# Reading a nanobody interface on a Thermoprotei repressor

The target is a transcriptional repressor from Thermoprotei, possibly a single domain of it: MEQSEYKKIIDVLKRKGHKITPQRLEIIRVILTERYKHPSLDEILNKVRQRVETVSFSTLYSTIMMLEELNMLKTFEHGGRMRVEADTSPHINIIDTETGKVIDLYDEKLIKEIINKIRSKIGKDVNKLMVNVIVY

The starting nanobody, numbered sequentially along its chain, is: QVQLVESGGGLVQAGGSLRLSCAASGSTISTYAMGWYRQAPGKQRDFLAVISSSGKPYYADSVKGRFTISRDNAKNTAYLQMNSLKVEDTAVYYCAAISISRGIIEYWGQGTQVTVSS

This is the structural model for those sequences.
């Protein structure tokens, strides 16, 4: 399943004419492997450099921005750091401001209810929606 | 082809401010992420900040809160506002245009000297 998602991303990148390098391959692998941890860019860079020491920040940043432009991940700010959400299955991120943790909620019925209420409030048909719930 | 020219460098007292500009010519920078780097004598070139084509910035920890990156695509220019400068900020500052498609720095500026005196 993770290997299938990896191949799907690579295929889309090739079809869109993006350059596939060993550095980009390792970045994508780490993003998918660590996706449930919502890693920051510096955490991803540190992890990638364990196998490909020469990866620059510019290569990491450009790869993440490319994937976000293709709607294959989202970035969000938490704790003063840019973090990556690469799980595209429907869920709610709960950001707990006391602990600093991000908790994923996978309640399909609740998610559908929230999405429907949001759609009625904003008057737009949105197919992809990122909902973060911040608890004070 | 894109040419990048930095300006706004110079001598400043510690605690002071400078605003660097990176004017691009030859082609638009609208599809590039724009970055700022610096290199002190005898050291490697260090990443400072980057701003995406859509205006989303990211900062190295060493400058977060003191430096602000911005861009004006209509003027084909990127900026680095540097506040609360320290002697250790003394370096040559470089602008970079980063190709999202190729994942590399495609163009570098020639650099502008920033010197912070105590």
């Amino acid at each position: 399943m993770e290997q299938s998602e990896y191949k799907k991303i690579i295929d889309v990148l090739k079809r869109k004419g993006h350059k596939i390098t060993p550095q980009r391959l390792e970045i994508i692998r780490v993003i998918l492997t660590e996706r449930y941890k919502h890693p920051s860019l510096d955490e991803i860079l540190n992890k990638v450099r364990q196998r490909v020491e020469t990866v620059s920040f510019s290569t990491l940043y450009s790869t993440i921005m490319m994937l976000e432009e293709l709607n294959m991940l989202k970035t969000f700010e938490h704790g003063g750091r840019m973090r990556v959400e690469a799980d595209t299955s429907p869920h709610i991120n709960i950001i707990d401001t006391e602990t600093g943790k991000v908790i994923d909620l996978y309640d399909e019925k609740l998610i559908k209810e929230i999405i429907n209420k949001i759609r009625s409030k904003i008057g737009k048909d949105v197919n992809k929606l990122m909902v973060n719930v911040i608890v004070y | 082809q894109v040419q990048l020219v930095e300006s706004g460098g110079g001598l400043v007292q510690a605690g002071g401010s400078l605003r660097l500009s990176c004017a691009a010519s030859g082609s638009t920078i609208s599809t590039y992420a724009m970055g700022w780097y610096r290199q002190a004598p005898g050291k490697q070139r260090d990443f400072l900040a980057v701003i995406s084509s859509s205006g989303k910035p990211y900062y190295a920890d060493s400058v977060k809160g003191r430096f602000t990156i911005s861009r004006d695509n209509a003027k084909n220019t990127a900026y680095l506002q540097m506040n609360s400068l320290k002697v250790e900020d003394t370096a040559v500052y470089y602008c970079a245009a980063i190709s999202i498609s190729r994942g590399i720095i495609e163009y570098w500026g020639q650099g502008t000297q920033v010197t912070v005196s105590s």

All structures and outcomes here are computed, and none has been measured.

## 1. S52A and S99A

Ser52 in the nanobody's CDR2 lies against the target's Tyr61 and Met65, its backbone hydrogen-bonding to Tyr61. Ser99 in CDR3 only grazes target Ser62. Replacing both with alanine is expected to hurt, and the starting design remains the current lead. The model cannot place the variant reliably. Either lost hydroxyl might have supported its loop, but their effects cannot be separated.

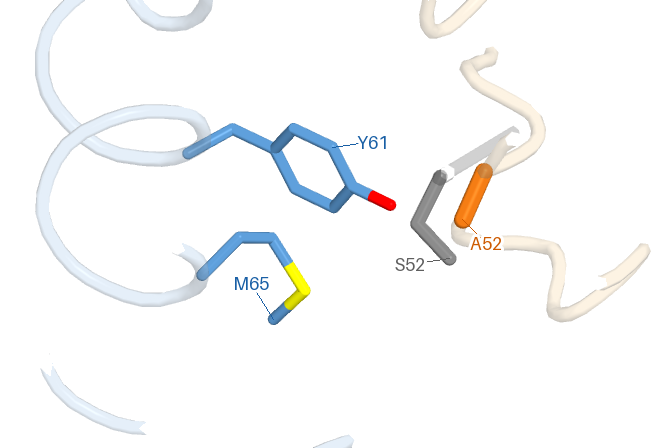
S52A beside target Tyr61 and Met65, with the old side chain gray, the new one orange and target residues blue, as in all close-ups. Here and below, any dashes link polar atoms that lie close in one sampled model; the discussion ignores those that don't recur across predictions.

## 2. Y58W

Tyr58 in CDR2 rests against a hydrophobic patch formed by the target's Leu41, Phe57 and Met82. With tryptophan here, the nanobody is predicted to bind worse, so the replacement is dropped. No dependable binding geometry emerges. The larger indole may fit poorly where a single ring sits comfortably.

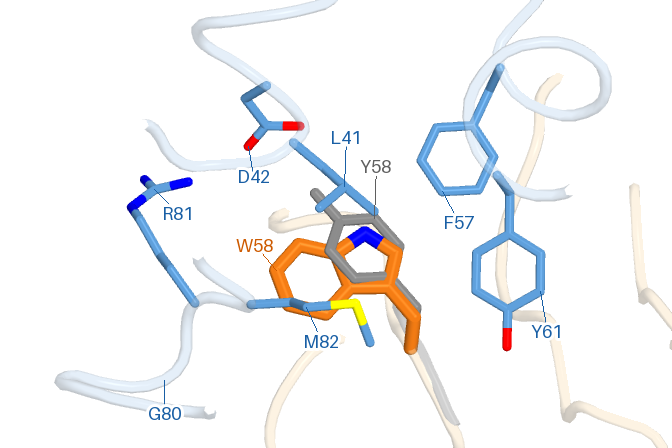
Y58W with target residues including Leu41, Phe57, Tyr61 and Met82.

## 3. V50I

Val50 in CDR2 contacts the target's helical Phe57 and Tyr61. The modelled interface improves with isoleucine, and this variant becomes the current lead.

Ile50 keeps Tyr61 and touches target Ser58 in place of Phe57. Elsewhere, the nanobody's Lys56 gains contact with target Met65 and its Arg102 with Lys19, while its Ile100 and Ile105 ease away from Ser62 and Ser58. The extra methylene probably fills space against the helix while preserving a branched, nonpolar shape.

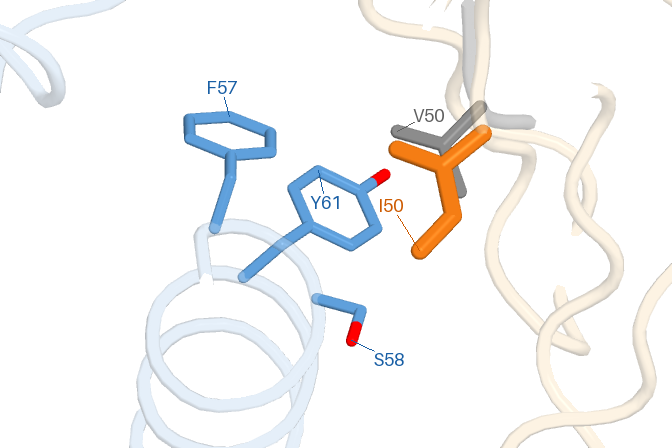
V50I beside target Phe57, Ser58 and Tyr61.

## 4. I98F

Ile98 in CDR3 makes only glancing contact with target Ser58 and Ser62. Phenylalanine brings a large predicted loss and is not kept. The variant has no well-defined position on the target. A light contact need not mean spare room, and a rigid ring could crowd the helix or disturb CDR3 itself.

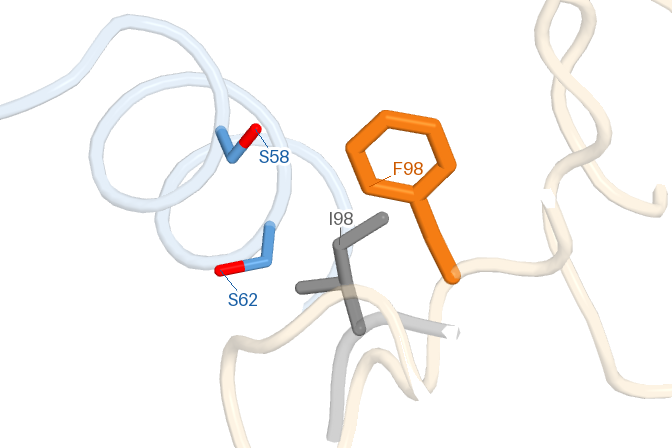
I98F near target Ser58 and Ser62.

## 5. I98P and S101T

Here Ile98, at the edge of target Ser58 and Ser62, changes along with Ser101, whose backbone hydrogen-bonds to the target's Arg24 and to the backbone of Lys19. The pair is much less likely to bind, by the model, and the current lead stands.

The docking is too uncertain to read contacts from. Proline removes a backbone NH and threonine adds a branch next to the main chain, so either could distort CDR3.

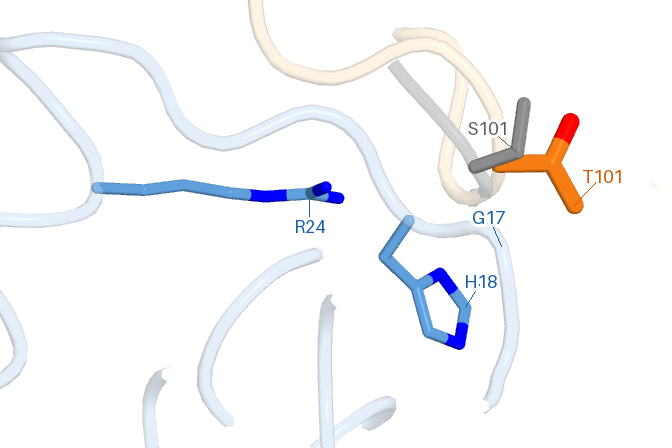
S101T near target Gly17, His18 and Arg24.

## 6. I105Q

Ile105, late in CDR3, just brushes target Ser58. Glutamine is expected to hurt badly and is discarded. The model no longer settles on a binding mode, which so faint a contact does not explain. Perhaps the isoleucine supports the loop from within the nanobody.

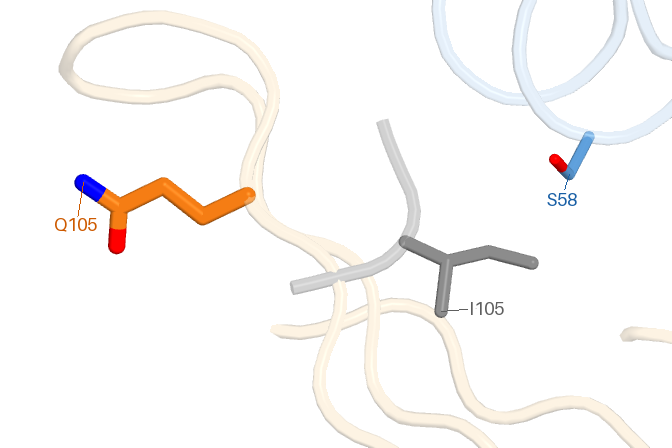
I105Q beside target Ser58, with the variant superposed on the earlier design's pose.

## 7. S53W

Ser53 in CDR2 has no consistent contact with the target. Tryptophan gives a predicted gain and is carried forward.

Trp53 lies across the target's helical Ser62, Met65 and Met66 and hydrogen-bonds to Glu69, although the nanobody's Arg102 loses its contact with Lys19. The chemistry seems well matched: flexible methionines can mould around a broad ring, while the indole NH offers a donor to the nearby carboxylate.

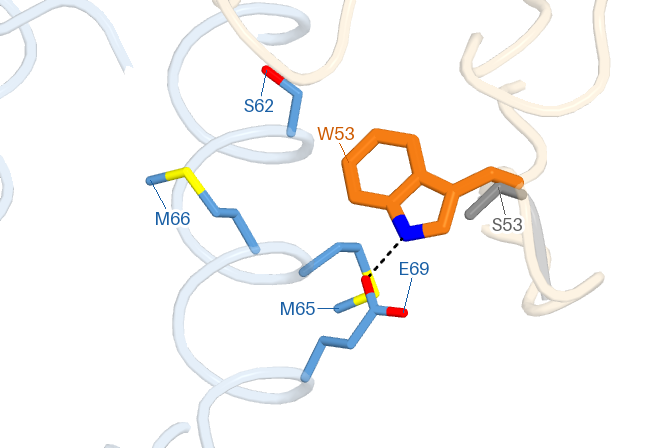
S53W with target Ser62, Met65, Met66 and Glu69.

## 8. Y58G and S101D

The nanobody's Tyr58 now contacts target Tyr61 as well as Leu41, Phe57 and Met82, and its Ser101 still makes backbone bonds to Lys19 and Arg24. With both replaced, the modelled interface deteriorates sharply, and neither change is retained.

No trustworthy complex is predicted. Glycine would leave the hydrophobic patch uncovered, and aspartate puts a charge on a loop segment that needs to approach the target closely. Either could be responsible.

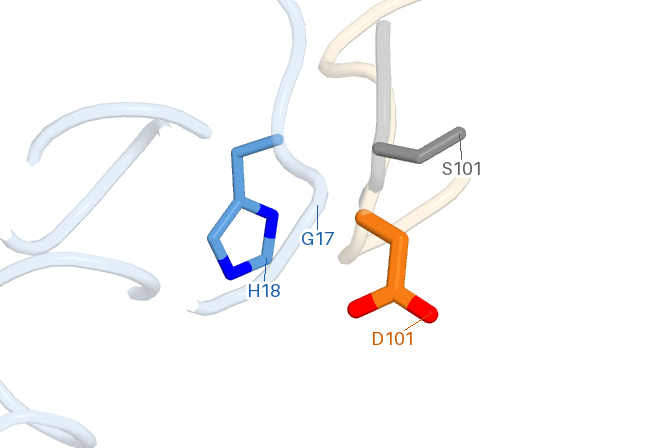
S101D near target Gly17 and His18.

## 9. Y58W

Tryptophan is tried at position 58 again, now alongside Ile50 and Trp53, replacing a tyrosine that touches target Leu41, Phe57, Tyr61 and Met82. This variant is predicted to bind far worse than the current lead and is set aside.

Trp58 keeps Leu41, Phe57 and Tyr61 and reaches target Asp42 and Leu60, but both it and the nanobody's Lys56 lose Met82. The indole apparently sits differently from the phenol, and reaching new residues does not make it a better fit.

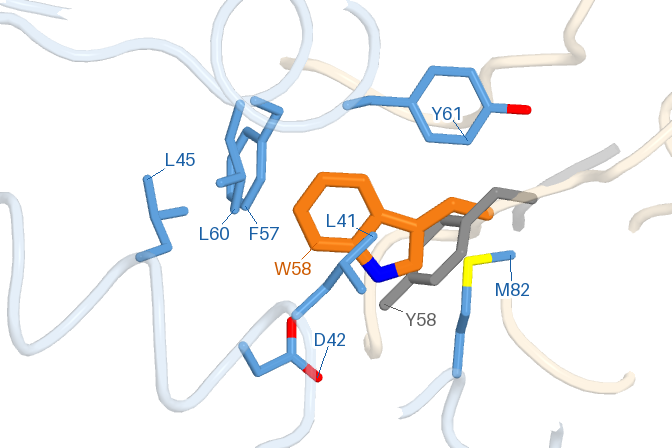
Y58W among target Leu41, Asp42, Phe57, Leu60, Tyr61 and Met82.

## 10. A33L and I100K

Ala33 in CDR1 has no steady target contact in the current lead. Ile100 in CDR3 touches target His18 and Met66 and bonds to Arg24 through its backbone. Together the replacements are expected to help, and both enter the current lead.

Leu33 reaches target Tyr61 and Ser62. Lys100 keeps His18 and the Arg24 bond, trading Met66 for a salt bridge with Glu69. The nanobody's Trp53 also settles against Glu69, while its Ser52 stops resting on Tyr61. Fuller coverage of the helix and complementary charge are both plausible causes.

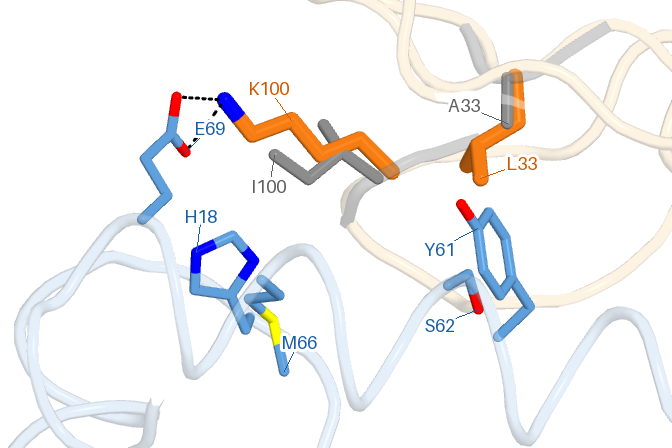
I100K and A33L with target His18, Tyr61, Ser62, Met66 and Glu69.

## 11. Y58W and R102T

By now the nanobody's Tyr58 adds a hydrogen bond with target Asp42 to its contacts with Leu41, Phe57, Tyr61 and Met82. Arg102 in CDR3 again lies against target Lys19. The combination produces a large predicted loss and goes no further.

Trp58 touches the same residues but lacks the hydrogen bond, Thr102 keeps Lys19, and the nanobody's Lys100 leaves His18. Tryptophan is the likelier culprit, given its earlier results alone, though this variant does not isolate it.

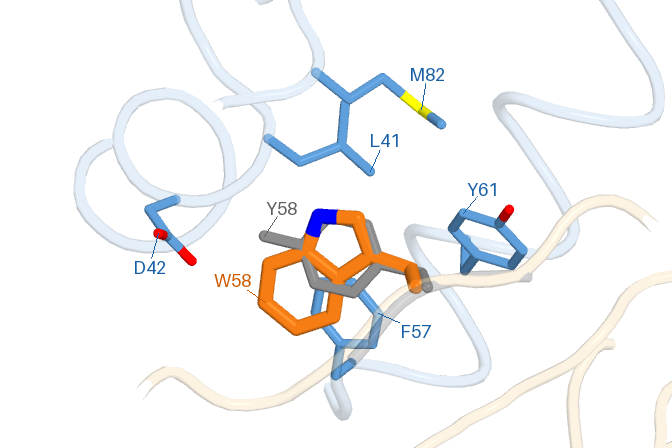
Y58W with target Leu41, Asp42, Phe57, Tyr61 and Met82.

## 12. P57F and G103S

Pro57 in CDR2 skims target Tyr61 and Met82, and the backbone of Gly103 in CDR3 hydrogen-bonds to target Thr59. The double replacement is less likely to bind, by the model, so the current lead is unchanged.

Phe57 of the nanobody makes a backbone bond to Tyr61. Ser103 keeps the Thr59 bond, leans on that residue and adds hydrogen bonds to target Arg24, Ser62 and Thr63. These contacts do not explain the loss. Giving up proline's rigidity or glycine's conformational freedom may cost more than they return.

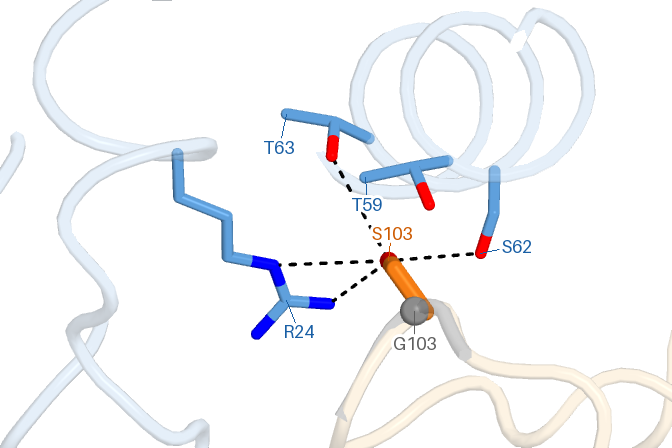
G103S with target Arg24, Thr59, Ser62 and Thr63.

## 13. R102T and I104D

Both positions are in CDR3, where Arg102 contacts target Lys19 and Ile104 has no persistent partner. The variant is predicted to bind better and takes over as the current lead.

Thr102 retains Lys19, and Asp104 only grazes target Thr59. Between them, Gly103 gains backbone hydrogen bonds to target Ser58 and to the main chain of Thr59, while the nanobody's Lys100 loses His18. The loop seems to seat better against the helix, and its reduced positive charge may suit the target's Lys19 and Arg24. The credit belongs to the pair.

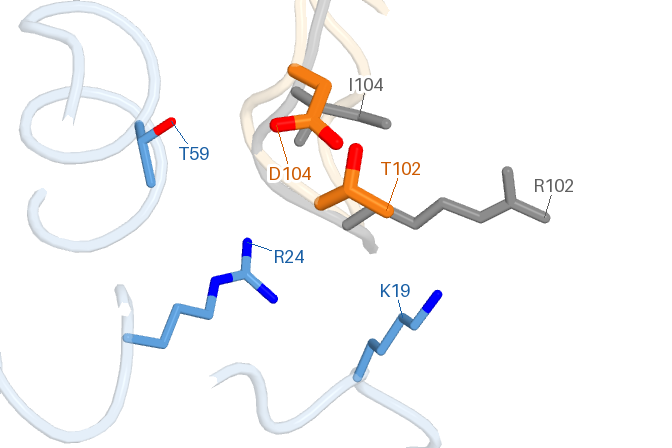
R102T and I104D near target Lys19, Arg24 and Thr59.

## 14. K100P

The nanobody's Lys100 forms a salt bridge with target Glu69 and a backbone hydrogen bond with Arg24. Proline leaves predicted binding about the same, and the current lead keeps its lysine.

Pro100 preserves the Arg24 bond without the salt bridge. The backbone therefore appears to matter more than the charge here, unless proline's rigidity makes up for the lost ion pair.

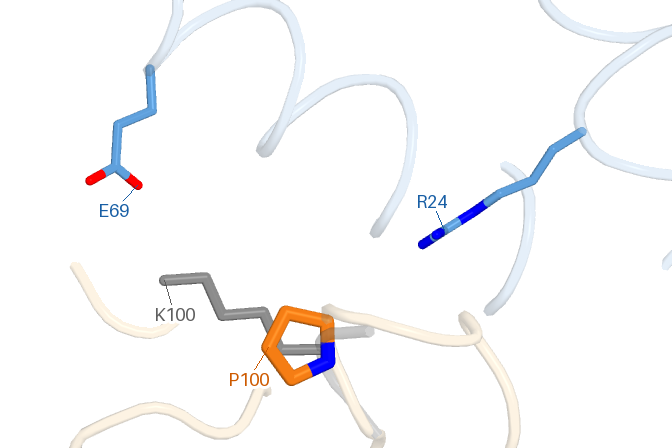
K100P with target Arg24 and Glu69.

## 15. S101T and G103V

In CDR3, Ser101 bonds through its backbone to target Arg24, and Gly103 does likewise to Ser58 and Thr59. The modelled interface deteriorates severely with these replacements, and they are rejected.

Thr101 exchanges the Arg24 bond for one with the backbone of target Lys19. Val103 presses against Arg24 and Thr59 but loses the glycine's hydrogen bonds. The nanobody's Trp53 also loses its bond to Glu69, and its Ile98 leaves Ser58. Branched side chains probably hold the loop off the surface, though either replacement could dominate.

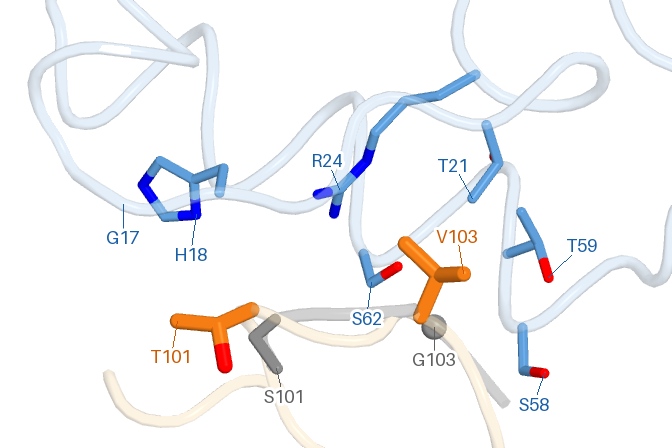
G103V and S101T with target residues including Arg24, Ser58, Thr59 and Ser62.

## What this target wants from a binder

The best design overall is variant 13, carrying A33L, V50I, S53W, I100K, R102T and I104D. It is predicted to bind far better than the start, with a confidently modelled interface.

Its sequence is: QVQLVESGGGLVQAGGSLRLSCAASGSTISTYLMGWYRQAPGKQRDFLAIISWSGKPYYADSVKGRFTISRDNAKNTAYLQMNSLKVEDTAVYYCAAISKSTGDIEYWGQGTQVTVSS

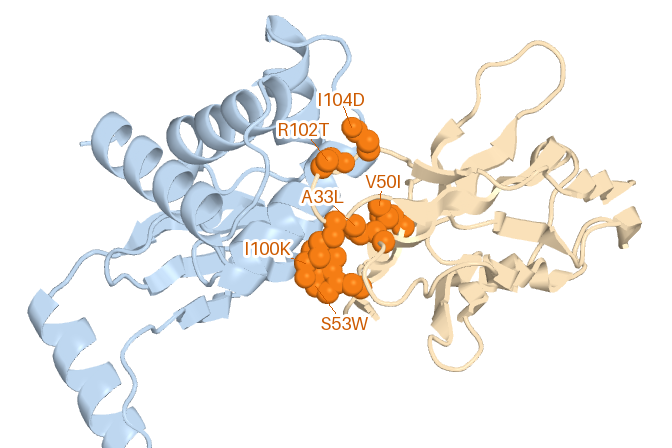
The final complex, with the target pale blue, the nanobody pale orange and side chains that differ from the start as orange spheres.

The predictions favor nonpolar coverage of the target helix running from Phe57 to Glu69. Isoleucine at nanobody position 50 and tryptophan at 53 each help alone, the latter covering the methionines and bonding to Glu69. Leucine at 33 fits this pattern but was tested only in a pair. Position 58 favors tyrosine against target Leu41, Phe57, Tyr61 and Met82, with a bond to Asp42.

Around this core, the nanobody's Phe47 contacts target Phe57, its Lys56 pairs with Glu68 and Thr75, its Asp61 with Arg81, and its Lys64 with the Gly80 backbone. These positions were never varied, so their importance is untested.

In CDR3, the predictions favor a backbone that can approach target Arg24, Ser58 and Thr59. That means keeping Ser101 and Gly103, whose replacements all fared worse, though always in pairs, and flanking the glycine with Thr102 and Asp104. Position 100 accepts lysine or proline. The model argues against tryptophan at 58, phenylalanine at 98 and glutamine at 105, and against assuming that a lightly touching residue is free to change.